The target is the PTS system mannose/fructose/N-acetylgalactosamine-transporter subunit IIB from Coriobacteriales.

Target sequence: MIKMVRLDERLIHGQVATKWSRLLGVDRIIVADDDAAANDVMQKTLMMAAPDNVKVAIVPVDRAVALCNDPRSSTLEILAIVATPESLLKVVSEVRGVDRVNIGNYGRVAPKRGGRARVMYDANVYADAEEAAVLEQVASLGVPCTVQTIPDDAPRDLMSVLNSKR

Starting binder: MELTEEEERELFEEFVRDLRAAFAAVAEGSRGLSPEQRERAYRIVYLIYYDLYEQERRRRAAQ

Co-folded model of the target and the binder:
Amino acid sequence: MIKMVRLDERLIHGQVATKWSRLLGVDRIIVADDDAAANDVMQKTLMMAAPDNVKVAIVPVDRAVALCNDPRSSTLEILAIVATPESLLKVVSEVRGVDRVNIGNYGRVAPKRGGRARVMYDANVYADAEEAAVLEQVASLGVPCTVQTIPDDAPRDLMSVLNSKR
Amino acid sequence: MELTEEEERELFEEFVRDLRAAFAAVAEGSRGLSPEQRERAYRIVYLIYYDLYEQERRRRAAQ
């Protein structure tokens, strides 16, 4: 069961991953990120931040899709984490049986694209027009999408958040 | 219980030493990365080490 696909540009950090894994009751975290999968230091560092008692895989985005769709994963409770709107769209589009989508943290540290300014949609969600359009595509896939950094926060509907700045 | 100034300094110095070692490892492991990808790797490593340092500081202060 893919309990959640979360957008978090910091991947695994602080107590955030611990709080989400506890709430969701997950067996596995899959970090879907091509850069992290190719960098041993990033992998070791992310493992240091990972919650106790949860197995973590750090893999390229395409491999994360394959793992999530593998019949052998059907008995596992999985939290998948991506760092960009495009990776979020790809994973949610191509993985079957995603329970919900979470927009947790994006746009503060990610490099700006083509010099474009980002709009602040939430304290932890910044996006330029192209990034916001990708998030709108994610919201159109028929999976519940919320903006919520930590479980303690009140969840907000993604399209409502995106429309609040139009 | 609060940490003394010496305890705070020692913990911070350990954090700086650990971070410098991690940054050196990033520099070695990132030769095939673009400048943007390398900056991202440094940032993620810094943020995780800082979070771990803050967690340890709070843990010791609570004892």

All structures and outcomes here are computer predictions, with nothing measured in a lab.

Q: What does the replacement A22Y do in the binder's first helix?

A: It is predicted to impair binding relative to the starting design, our initial reference. A22 only grazes the target's V41, and with tyrosine there the binder cannot be placed reliably. The ring may be too bulky for this spot.

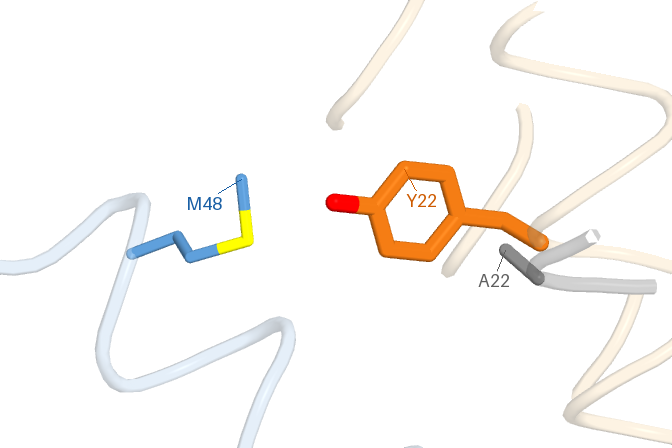
A22Y with target M48; in close-ups, the old side chain is gray, the new one orange and target residues blue. Each close-up shows one of several predicted models, with close polar atoms joined by dashes; the text follows the consensus of the predictions, so the two can differ.

Q: How does R43D fare in the second helix?

A: The variant is expected to be a weaker binder. R43 lies against the target's V109, whereas the aspartate version has no dependable binding arrangement. A short, acidic side chain probably cannot supply the nonpolar contact of arginine's long stem.

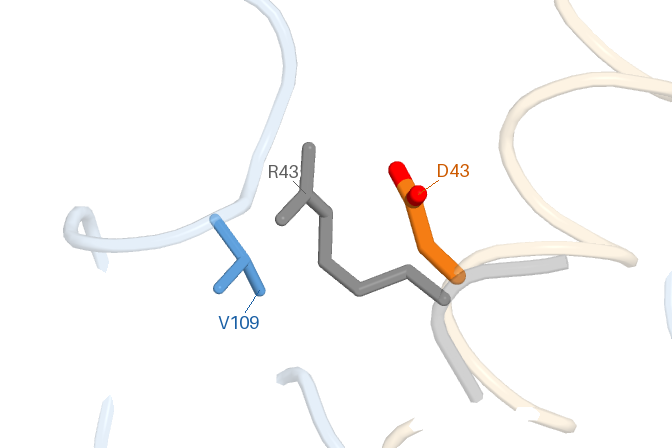
R43D with target V109.

Q: What about A41V, also in the second helix?

A: Predicted binding is about the same, so the reference stands. Alanine and valine both rest on the target's M42. The binder's L47 picks up a contact with target V109, without evident benefit.

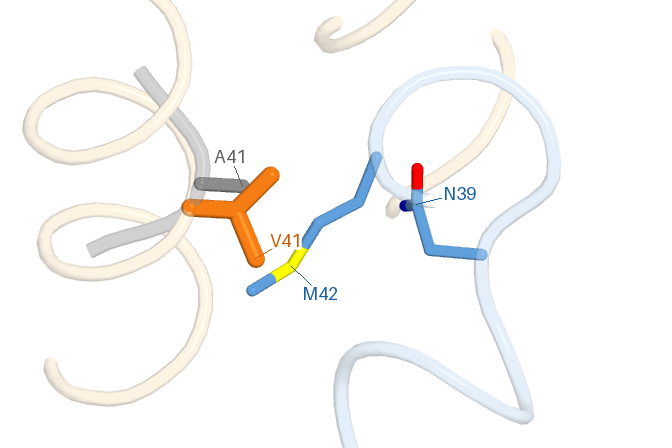
A41V with target N39 and M42.

Q: What happens with L33F, in the loop between the helices?

A: This design is predicted to bind far better and becomes the reference. Leucine hardly reaches the target's N39, but phenylalanine settles against its D35, A38 and N39. The backbone of binder G29 also gains a hydrogen bond to N39. The broad ring likely covers surface that leucine leaves open and steadies the neighboring stretch of binder.

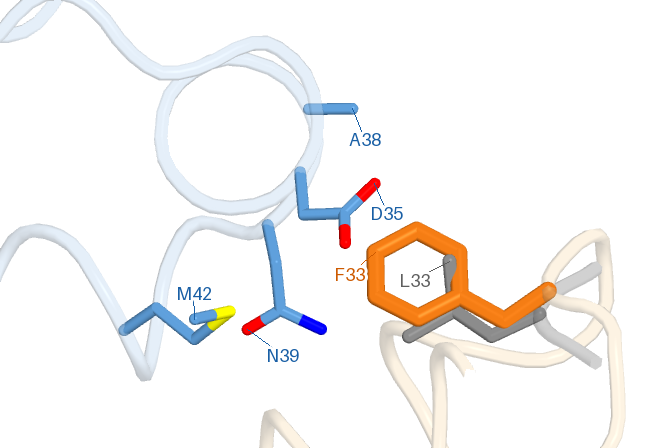
L33F with target D35, A38, N39 and M42.

Q: What is the effect of V26L in the first helix?

A: It is predicted to improve binding and is carried forward with F33. Both side chains touch the target's V41, while contacts from binder A25 to V41 and from binder F33 to target A38 disappear. Leucine's longer reach may give a snugger fit, though the contacts alone do not explain the gain.

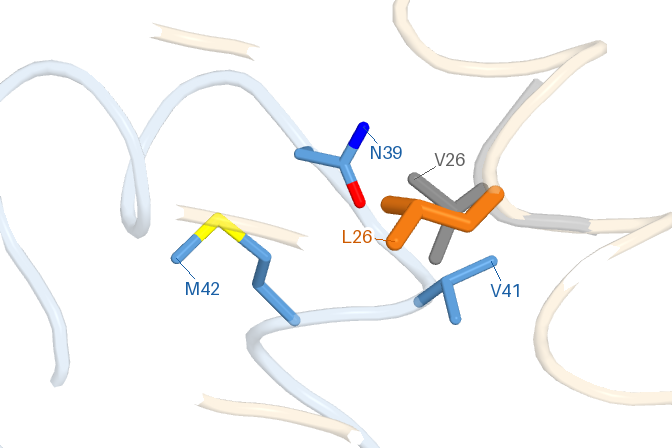
V26L with target N39, V41 and M42.

Q: How does I48T in the second helix compare?

A: Expected binding hardly changes, and the reference keeps isoleucine. I48 spans the target's T45, L46 and A49, while the smaller, more polar threonine reaches only T45. That wider coverage appears dispensable here.

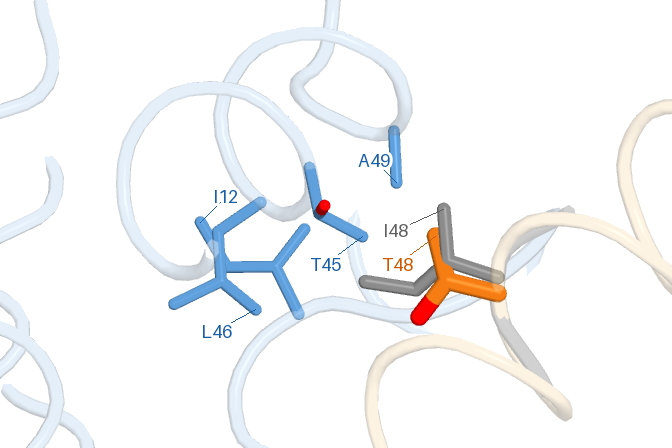
I48T with target I12, T45, L46 and A49.

Q: What follows from R40G in the same helix?

A: The result is expected to be a much weaker binder. R40 forms salt bridges with the target's D33 and D35, and with glycine no trustworthy complex emerges. Losing the charge pairing is the likely cause, although glycine can also loosen a helix.

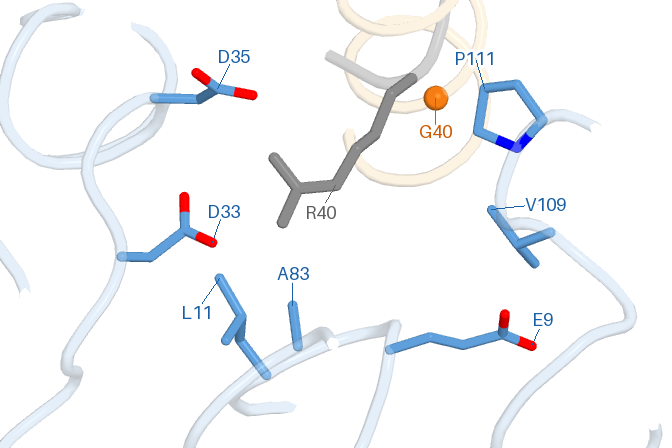
R40G with target E9, L11, D33, D35, A83, V109 and P111.

Q: Back in the first helix, what does L26H do?

A: It is predicted to impair binding severely. Histidine still touches the target's V41 and even hydrogen-bonds to its N39. However, binder G29 loses its backbone bond to N39, and binder E36 loses contact with target P111. The polar ring may compete for N39 while suiting V41 less well than valine or leucine does.

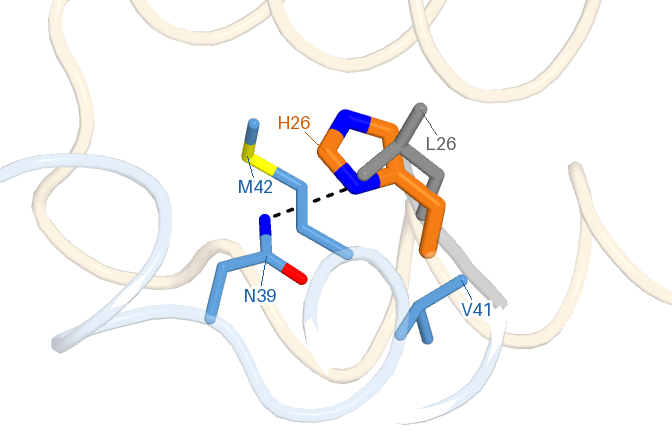
L26H with target N39, V41 and M42.

Q: And G29A, near the end of that helix?

A: This version is expected to be a stronger binder, and it becomes the reference, retaining L26 and F33. Glycine's backbone bond to the target's N39 gives way to alanine packing against target V41. Binder S30 now hydrogen-bonds to N39, and binder A25 regains V41. The added methyl group plausibly extends the nonpolar cover over V41 and firms up the helix.

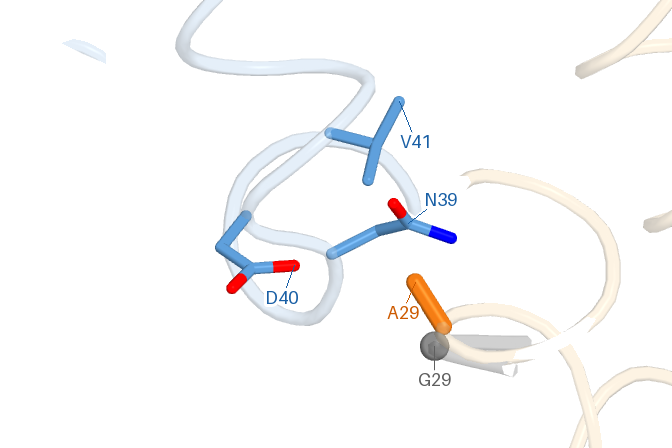
G29A with target N39, D40 and V41.

Q: What does this round's Q37M do, early in the second helix?

A: The variant is predicted to bind worse. Glutamine both touches and hydrogen-bonds to the target's D35, whereas methionine keeps only the packing. Binder S30 also loses its bond to target N39, and binder R40 its contact with target P111. A hydrogen-bond donor seems to suit this acidic neighbor and may help align the nearby contacts.

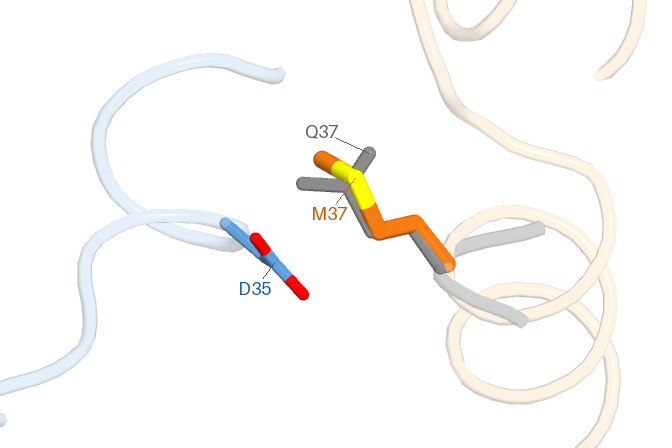
Q37M with target D35.

Q: How does L52R fare, farther along that helix?

A: Predicted binding stays roughly level, and leucine remains. Either residue leans on the target's M48, suggesting that arginine's hydrocarbon stem can stand in for leucine.

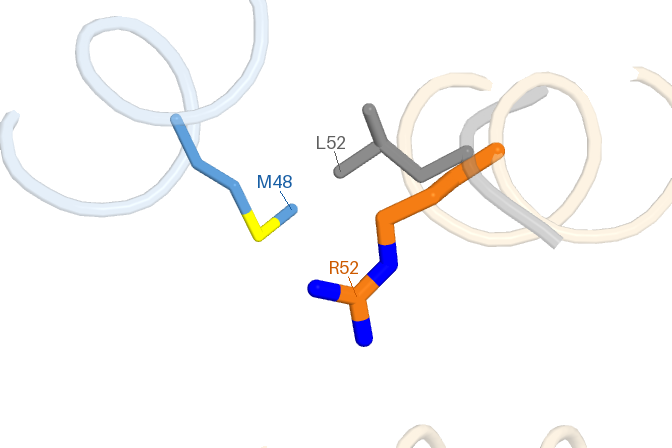
L52R with target M48.

Q: What about E36M, near the start of the second helix?

A: It is expected to bind about as well as the reference and is not kept. Methionine touches the target's P111 just as glutamate does, so the charge seems unimportant. New contacts from binder E39 to P111 and from binder L47 to target V109 bring no apparent advantage.

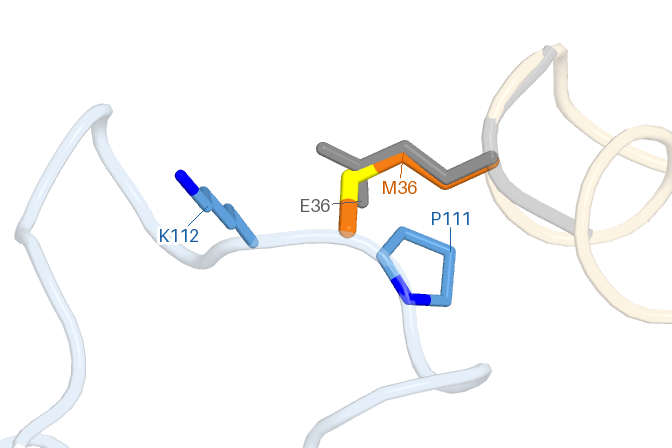
E36M with target P111 and K112.

Q: What happens with R40E?

A: The design is predicted to bind far worse, and it sits differently on the target. Arginine pairs with target D33 and D35 and touches P111. Glutamate instead hydrogen-bonds to target N39 and lies against V41. Repulsion from the aspartates probably drives the rearrangement.

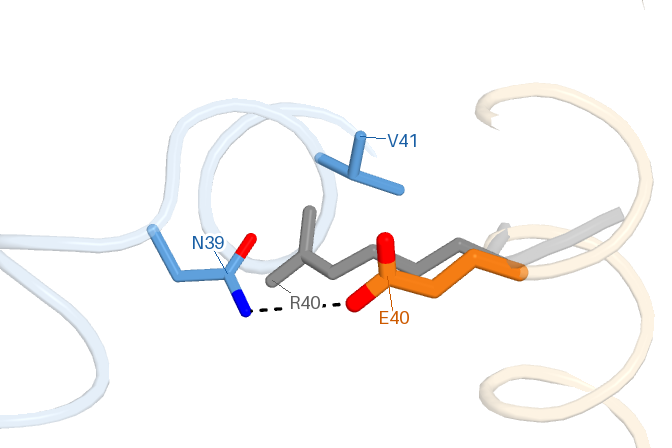
R40E with target N39 and V41, the old binder overlaid on the new pose.

Q: What does L47K do in the middle of the second helix?

A: A large impairment of binding is predicted. Leucine rests against the target's R10, but the lysine variant finds no convincing placement. Setting a positive charge beside that arginine is likely unfavorable, and some nonpolar packing may be lost too.

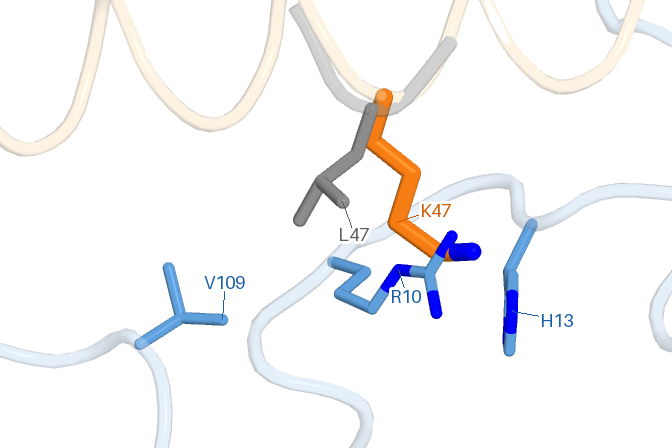
L47K with target R10, H13 and V109, the variant overlaid on the earlier design's pose.

Q: How does L52M compare?

A: Predicted binding is essentially unchanged, so the reference holds. Methionine keeps the contact with the target's M48, as leucine and arginine do. This position seems to accept varied side chains with a nonpolar stretch.

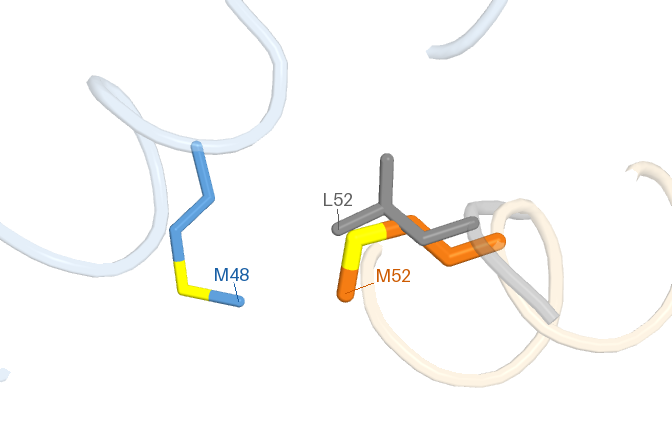
L52M with target M48.

Q: And what about R40L?

A: It is expected to be a far weaker binder. Leucine cannot reproduce arginine's salt bridges to the target's D33 and D35, and the model gives no reliable complex. Since leucine suits helices and offers nonpolar bulk, the missing positive side chain best explains why glycine, glutamate and leucine all fare poorly.

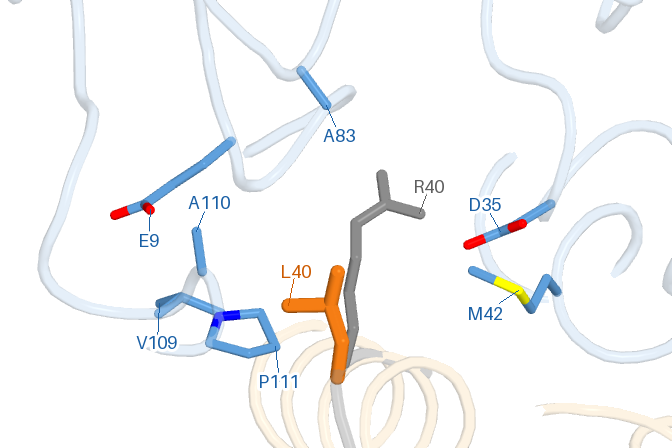
R40L with target E9, D35, M42, A83, V109, A110 and P111, the variant overlaid on the earlier design's pose.

Q: Which design comes out best overall?

A: The one carrying V26L+G29A+L33F. It is predicted to bind far better than the start, with a confidently modelled interface.

Final binder: MELTEEEERELFEEFVRDLRAAFAALAEASRGFSPEQRERAYRIVYLIYYDLYEQERRRRAAQ

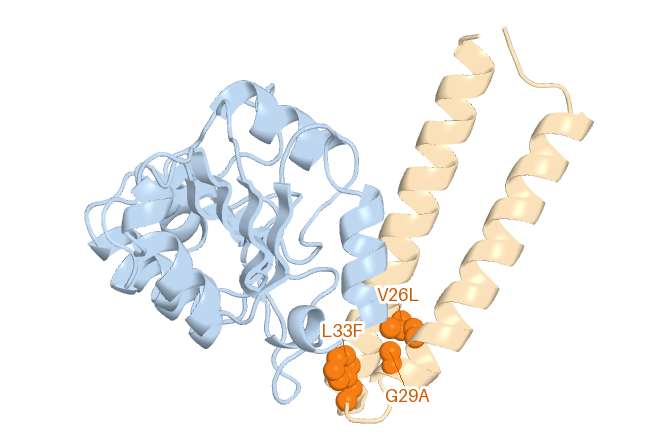
The whole final complex, with the target pale blue, the binder pale orange and side chains that differ from the start as orange spheres.

Q: What does this target want from a binder?

A: The predictions favor arginine at binder position 40, paired with the target's D33 and D35, and a hydrogen-bonding glutamine at 37 beside D35. They favor phenylalanine at 33, which in the final design covers target D35, N39 and M42. Around target V41 they prefer nonpolar side chains, with leucine at binder position 26 and alanine at 29, while binder S30 bonds to target N39.

Along the binder's second helix, the models support keeping R43 against target V109 and L47 against target R10. The binder's D51 also pairs with R10, and its V45 and Y49 rest on target T45, though none of these three is varied. Binder positions 36, 41, 48 and 52 tolerate the replacements tried, with no predicted gain.

The predictions argue against giving up R40, and against tyrosine at binder position 22, histidine at 26, methionine at 37, aspartate at 43 and lysine at 47.